Student: What is the target?

Tutor: The lactose-specific EIIA component of a sugar phosphotransferase system from Enterococcaceae, possibly just one domain. The site is a mostly helical surface mixing hydrophobic and charged side chains.

Student: The target sequence is: MSIEEISFNLISLGGESFSVMMEALDYSEKGDIKKQQELMNEAEKLMNKAHNFQTKLLTNEAQGNKNEINVLLIHAQDTLMNTILAATLIKKMCRMNERLLKLEGEE

The starting binder, a nanobody, is: QVQLQESGGGLVQAGGSLRLSCAASGTFPRIYAMGWYRQAPGKEREFVATINRYGFTFYADSVKGRFTISRDNAKNTVYLQMNSLKPEDTAVYYCAVPDIYRSEDIEAEFYWGQGTQVTVSS

Computed backbone of the complex, before any changes:
Amino acid sequence: MSIEEISFNLISLGGESFSVMMEALDYSEKGDIKKQQELMNEAEKLMNKAHNFQTKLLTNEAQGNKNEINVLLIHAQDTLMNTILAATLIKKMCRMNERLLKLEGEE
Amino acid sequence: QVQLQESGGGLVQAGGSLRLSCAASGTFPRIYAMGWYRQAPGKEREFVATINRYGFTFYADSVKGRFTISRDNAKNTVYLQMNSLKPEDTAVYYCAVPDIYRSEDIEAEFYWGQGTQVTVSS
């Protein structure tokens, strides 16, 4: 598997996972906890697949490939890092929304 | 499931231009990235270009400056404008979308179109 193929998959998996988590946050704001949880689970599966491709990228470089960096590889890395950060932040935001909605309903 | 349908291939003289299209259809809601690969007779399939849904593009060195990838997100369609064509660009061109929803797979696979033949005569 070429670096281009690995990078292409990282971008697709990471980008889709990020999009799915943003949708989950939208449902969290509406109080739809079931849909929010379904989407977060989907996003986690996509992230796990992206992690496997990241491992292949590291193995590819360790096997004596040039350390040549191109814009596609850089974008693959930034996509993955943004998705990892988003997973942490959005989980916290979903928990905060649940608390806020409960307080609003207790009037 | 994704179905990919390419069009726009054909015979063209060196220095000419062609525009390829690939429409994606199916039952999944989102396609983050789309791309093009090509395979010349007796050679391995090689990467040509990719575009994500926000417009980031990347090109193989062999086509940089001559080919332009674009997409219409509303139509799930990707385009490849090929200018200054050379006989070396002769190949079957395949639209590609990574198969990100396979649950048991730890290796990459792609949804591929059937391919469209591009032939550049000298």

Tutor: Numbering is sequential along each chain, not by an antibody scheme, and replacements are always in the binder. All structures and binding effects here are computed and would need experiments to confirm them.

Student: In CDR2, N52 hydrogen-bonds to target H75 and F58 touches target N70, V71 and L72. In CDR3, P98 meets target F8 and S12. Does N52E/F58L/P98S reduce binding?

Tutor: No, predicted binding increases, making this the best design so far. E52 keeps the hydrogen bond and adds target I11, L58 lies against V71, L72 and H75, and S98 hydrogen-bonds to target N9. Any of the three could be responsible.

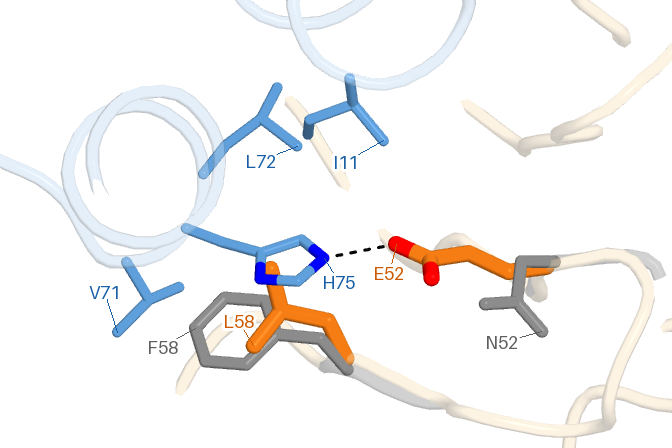
F58L and N52E near target I11, V71, L72 and H75, with the old binder on the new pose; old side chains are gray, new ones orange and target residues blue. The close-ups each come from a single predicted structure, whose polar contacts are dashed; the discussion ignores those that don't recur across predictions.

Student: Y32 in CDR1 touches target S12, G15 and E16, R53 pairs with E16, and I100 meets S12, L13 and E16. Is Y32K/R53F/I100L an improvement or a regression?

Tutor: A large predicted regression. No reliable pose emerges, so the cause is unclear.

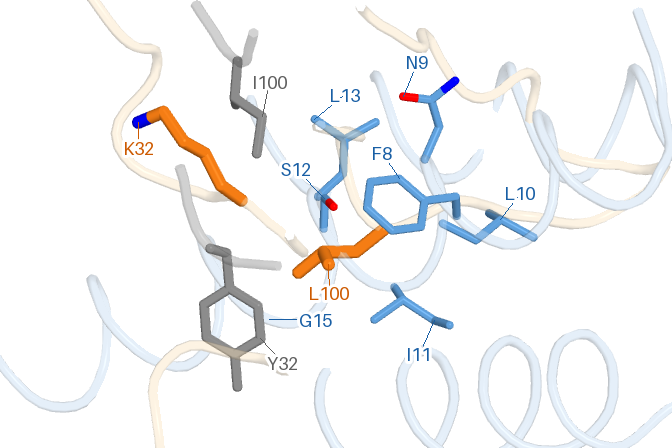
I100L and Y32K, overlaid on the earlier pose, near target F8, S12, L13 and G15.

Student: A33 in CDR1 touches only target F8. Could A33I boost binding?

Tutor: Yes, the predicted gain is large, and it becomes the best design so far. I33 reaches target F8, I11 and S12. The larger hydrophobic side chain probably fills space that alanine leaves empty.

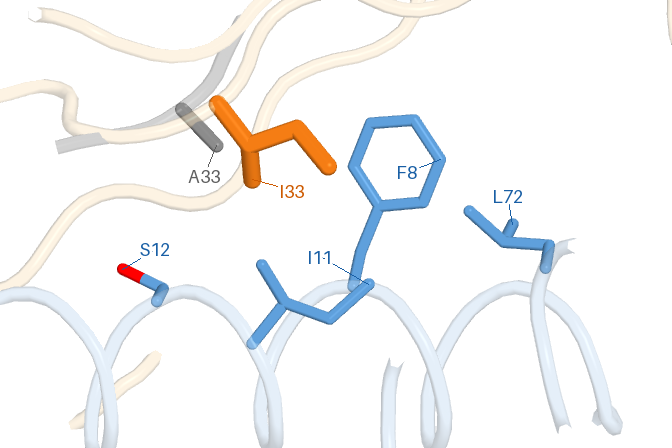
A33I beside target F8, I11, S12 and L72.

Student: Y32 covers target I11, S12 and G15. A96 and S98 touch target F8, and S98 hydrogen-bonds to N9 and S12. What is your estimate for Y32E/A96W/S98Y?

Tutor: Much weaker binding, by this estimate, with no dependable pose. Two new aromatic side chains may crowd F8, though losing Y32 could also matter.

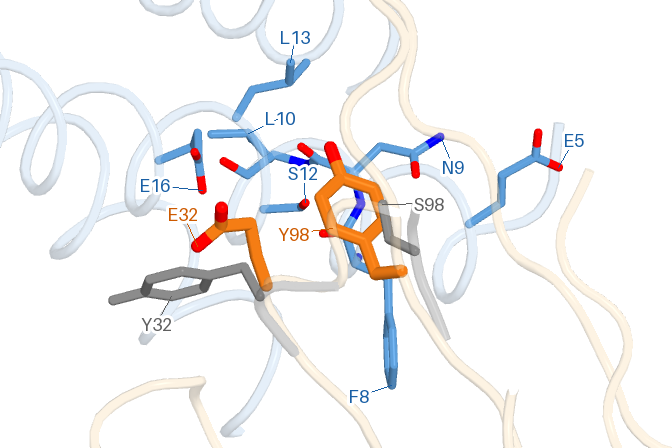
S98Y and Y32E, overlaid on the earlier pose, near target F8, N9, S12 and E16.

Student: T50 in CDR2 rests against target F8. Would binding be better or worse after T50R?

Tutor: Far worse, the prediction says. R50 only grazes target F8 and L72, the pose shifts, and the binder's Y37 loses target E4 and F8. A long, charged side chain seems ill suited to this hydrophobic patch.

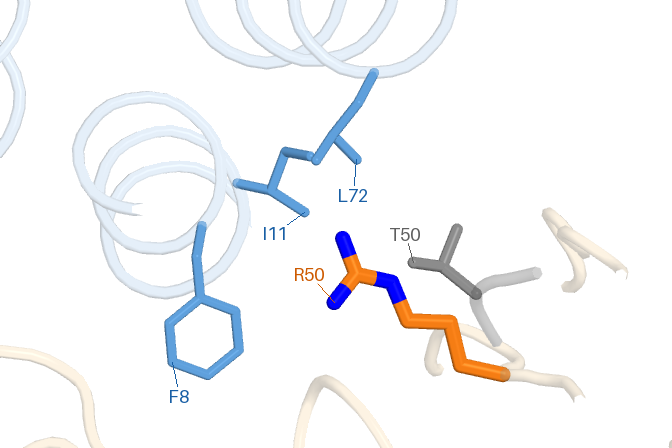
T50R near target F8, I11 and L72.

Student: R30 pairs with target E16, Y54 hydrogen-bonds to S19, A96 touches F8, and I106 lies against K45 and L46. Does R30K/Y54S/A96V/I106G reduce binding?

Tutor: Yes, sharply, as modelled. K30 and V96 keep their partners, but S54 loses contact and G106 merely brushes target K49. Losing the isoleucine's packing is one plausible cause.

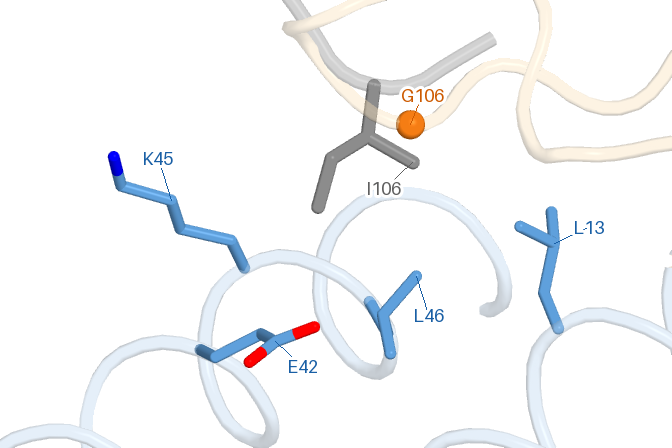
I106G near target L13, E42, K45 and L46.

Student: A96 in CDR3 sits against target F8. Is A96S alone an improvement or a regression?

Tutor: A predicted regression. S96 hardly meets F8, and a polar hydroxyl probably suits that ring less than alanine's methyl does.

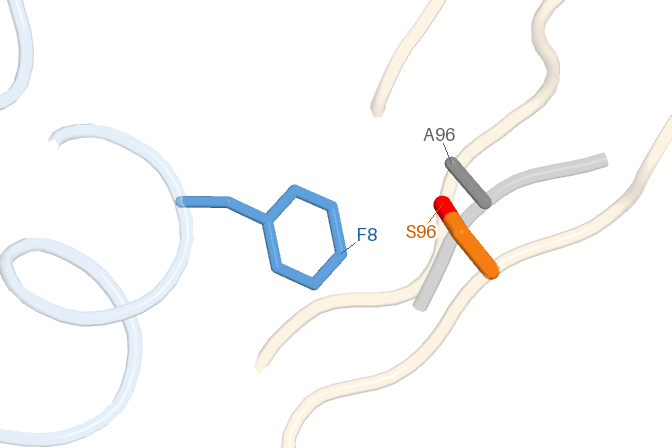
A96S beside target F8.

Student: Y32 covers target I11, S12 and G15, F56 touches H75, D105 grazes K49, and F110 meets E4, E5 and F8. Could Y32F/F56L/D105S/F110L boost binding?

Tutor: No, predicted binding falls steeply. F32 keeps only target G15, L56 scarcely reaches H75, S105 has no steady partner and L110 loses E4. Thinner packing in several places may add up.

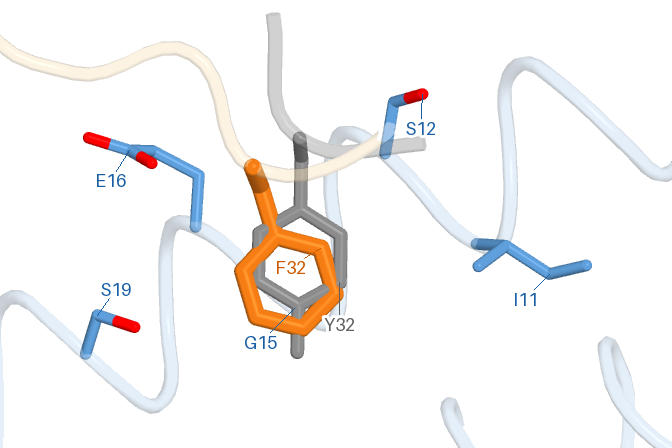
Y32F near target I11, S12, G15, E16 and S19.

Student: R30 and R53 both pair with target E16, Y54 hydrogen-bonds to S19, and D105 grazes K49. Does R30L/R53K/Y54H/D105E strengthen, weaken or preserve binding?

Tutor: It strengthens it, by this estimate, and becomes the best design so far. L30 packs against target E16, K53 keeps the salt bridge, and H54 loses contact. E105 gains a salt bridge to target K49, perhaps through its longer reach, though its share of the gain is unknown.

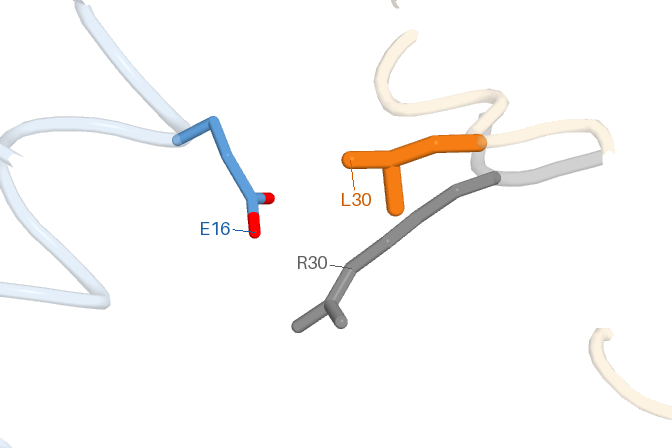
R30L beside target E16.

Student: Y32 spans target I11, S12, G15 and E16, I100 meets S12, L13, E16 and L46, and E107 pairs with K49. Better or worse after Y32L/I100Q/E107Y?

Tutor: Much worse in the prediction, and the pose is uncertain. The variant gives up a ring, a hydrophobic side chain and a charge together, so I cannot single one out.

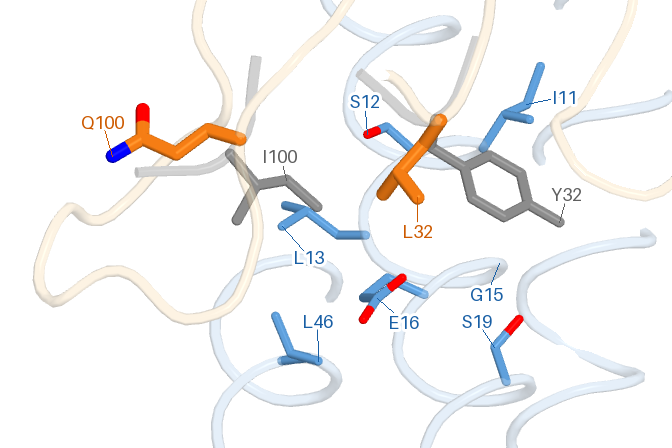
Y32L and I100Q near target I11, S12, L13, G15, E16 and L46.

Student: I33 contacts target F8, I11 and S12. Does I33L reduce binding?

Tutor: No, predicted binding holds, and the best design so far keeps I33. Leucine loses S12 but retains F8 and I11, suggesting that this hydrophobic contact is what counts.

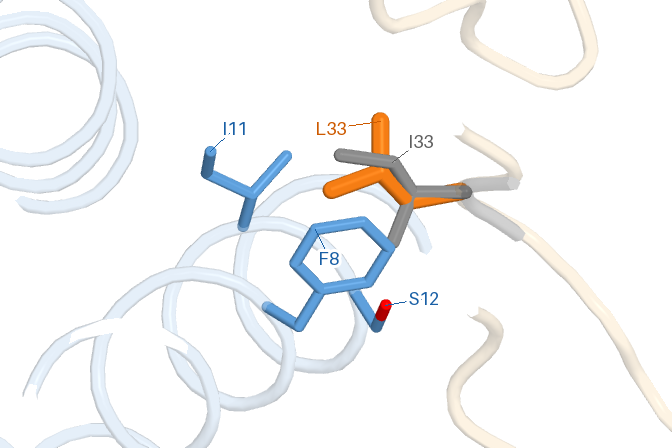
I33L beside target F8, I11 and S12.

Student: S98 touches target F8 and hydrogen-bonds to N9 and S12. Is S98H an improvement or a regression?

Tutor: A large computed regression. H98 keeps both hydrogen bonds, but the binder's I33, I100 and E105 lose links to target S12, L46 and K49, respectively. The bigger ring may push its neighbours out of place.

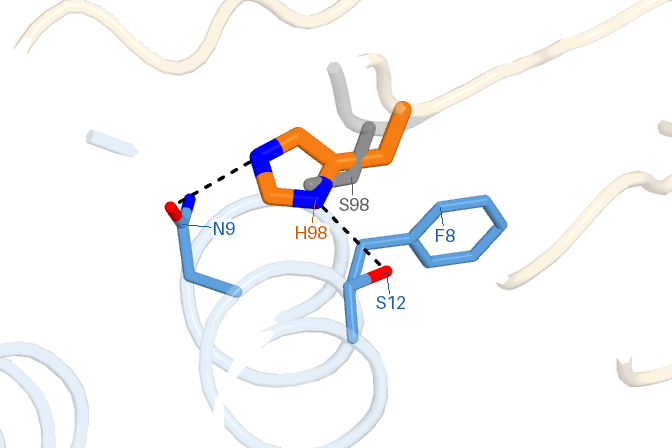
S98H beside target F8, N9 and S12.

Student: G35 in CDR1 grazes target F8, T50 meets F8 and L72, and L58 meets L72 and H75. Could G35R/T50G/L58V boost binding?

Tutor: No, it is predicted to reduce it greatly. R35 pairs with target E5 and hydrogen-bonds to N9, but in a different pose, where G50 hardly touches F8. New contacts apparently do not make up for the original fit.

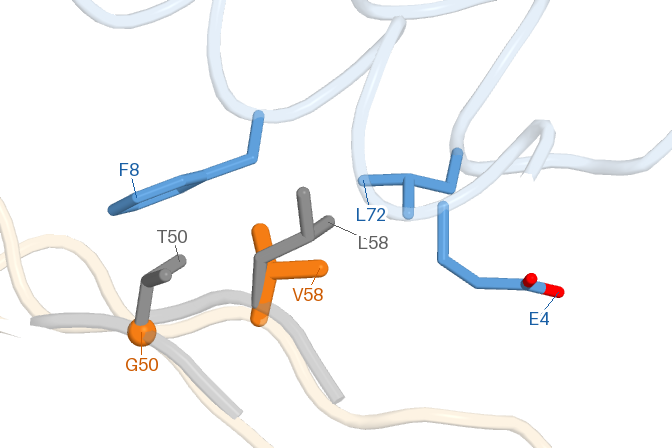
L58V and T50G near target E4, F8 and L72, with the old binder on the new pose.

Student: I33 contacts target F8, I11 and S12, R102 pairs with E42, and F110 meets E4, E5 and F8. What is your estimate for I33V/R102K/F110L?

Tutor: It weakens binding greatly, by this estimate. V33 keeps its partners, but K102 loses target E42 and L110 loses E4. Both variants containing F110L fare poorly, though neither isolates it.

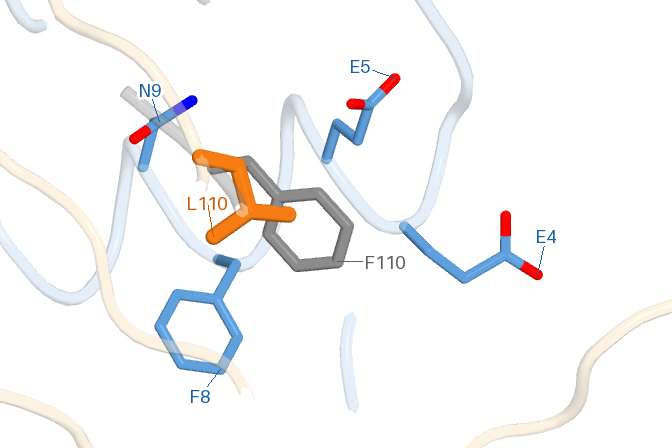
F110L near target E4, E5, F8 and N9.

Student: G35 grazes target F8, I100 meets S12, L13, E16 and L46, and E107 pairs with K49. Better or worse after G35Y/I100M/E107D?

Tutor: Far worse, as computed, without a trustworthy pose. Tyrosine may not fit where glycine sits, but that is conjecture.

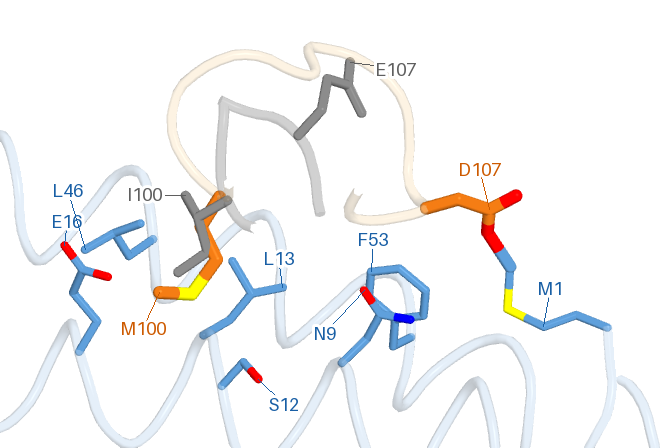
I100M and E107D near target N9, S12, L13, E16 and L46.

Student: L30 in CDR1 leans on target E16. Does L30V reduce binding?

Tutor: No, modelled binding is about level, and L30 stays. V30 only skims E16, so that contact probably contributes little.

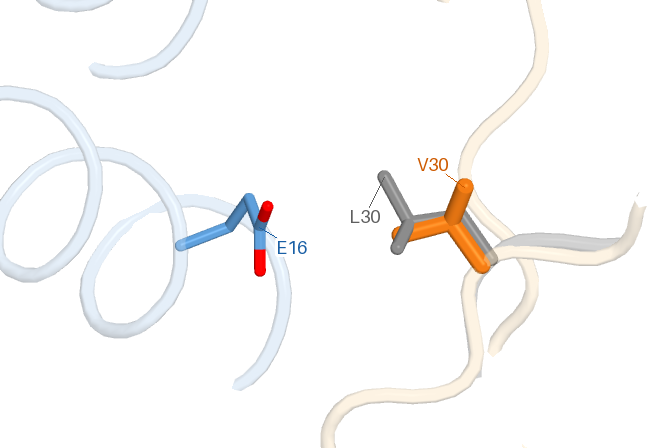
L30V beside target E16.

Student: E52 touches target I11 and hydrogen-bonds to H75. Is E52I an improvement or a regression?

Tutor: A large predicted regression. The binder takes another pose, with I52 against target H51. Asparagine and glutamate both hydrogen-bond to H75 and isoleucine's side chain cannot, so that bond may help set the orientation.

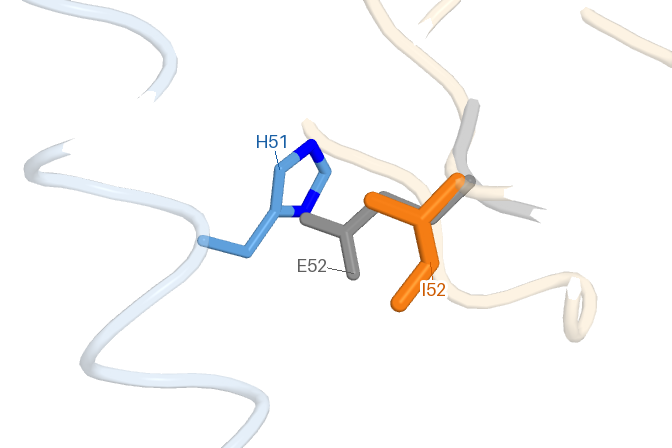
E52I near target H51, with the old binder on the new pose.

Student: Besides E52 at target I11 and H75, I106 meets K45 and L46, A108 meets N9 and L13, and E109 grazes N9. Could E52V/I106Y/A108G/E109Q boost binding?

Tutor: No, a steep drop is predicted. The pose changes and none of the four holds a steady contact. That fits the need for a polar residue at 52, though the CDR3 replacements may contribute.

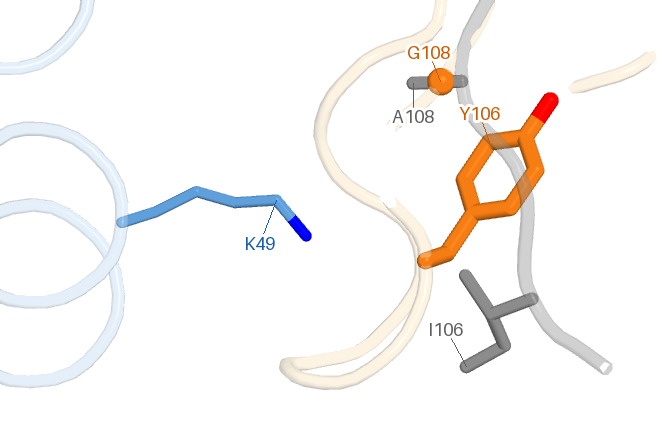
I106Y and A108G near target K49, with the old binder on the new pose.

Student: I33 contacts target F8, I11 and S12, S98 hydrogen-bonds to N9 and S12, and D99 has no steady partner. Does I33L/S98T/D99A strengthen, weaken or preserve binding?

Tutor: It preserves it, by this estimate, without displacing the best design so far. L33 keeps target F8 and I11, and T98, still small, keeps the N9 hydrogen bond. Both salt bridges to target K49 disappear, so they may be dispensable.

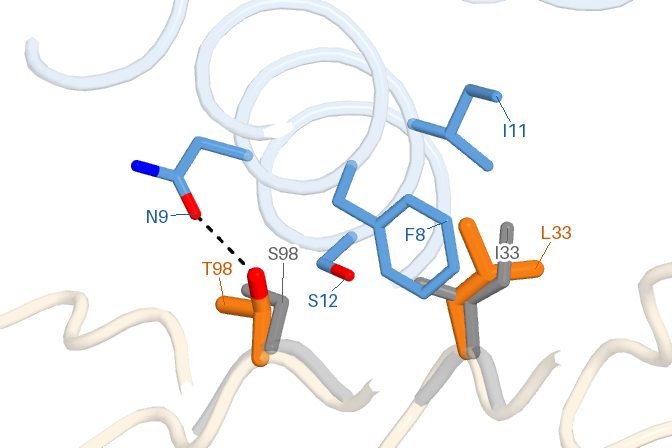
S98T and I33L beside target F8, N9, I11 and S12.

Student: Which design is best overall?

Tutor: The one carrying R30L/A33I/N52E/R53K/Y54H/F58L/P98S/D105E. It is predicted to bind far better than the start, with a confidently modelled interface.

Its sequence is: QVQLQESGGGLVQAGGSLRLSCAASGTFPLIYIMGWYRQAPGKEREFVATIEKHGFTLYADSVKGRFTISRDNAKNTVYLQMNSLKPEDTAVYYCAVSDIYRSEEIEAEFYWGQGTQVTVSS

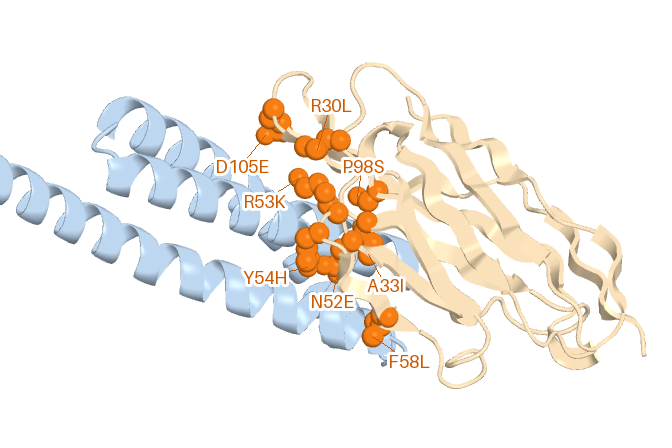
The final complex, with the target pale blue, the binder pale orange and side chains that differ from the start as orange spheres.

Student: So what does this target want from a binder?

Tutor: The predictions favor close packing around target F8 and I11, with isoleucine or leucine at binder position 33, alanine at 96 and threonine at 50. They favor a small hydroxyl-bearing residue at 98 facing target N9, and a hydrogen-bonding residue at 52 facing target H75.

The binder's Y32, I100, I106 and F110 look worth keeping for their packing, although they only change in groups. K53, R102, E105 and E107 complement target E16, E42 and K49, with less evidence that each is needed, and position 30 is forgiving.

The predictions argue against large residues at 50 or 98, serine at 96 and hydrophobic residues at 52. Bulk at 35 is also suspect.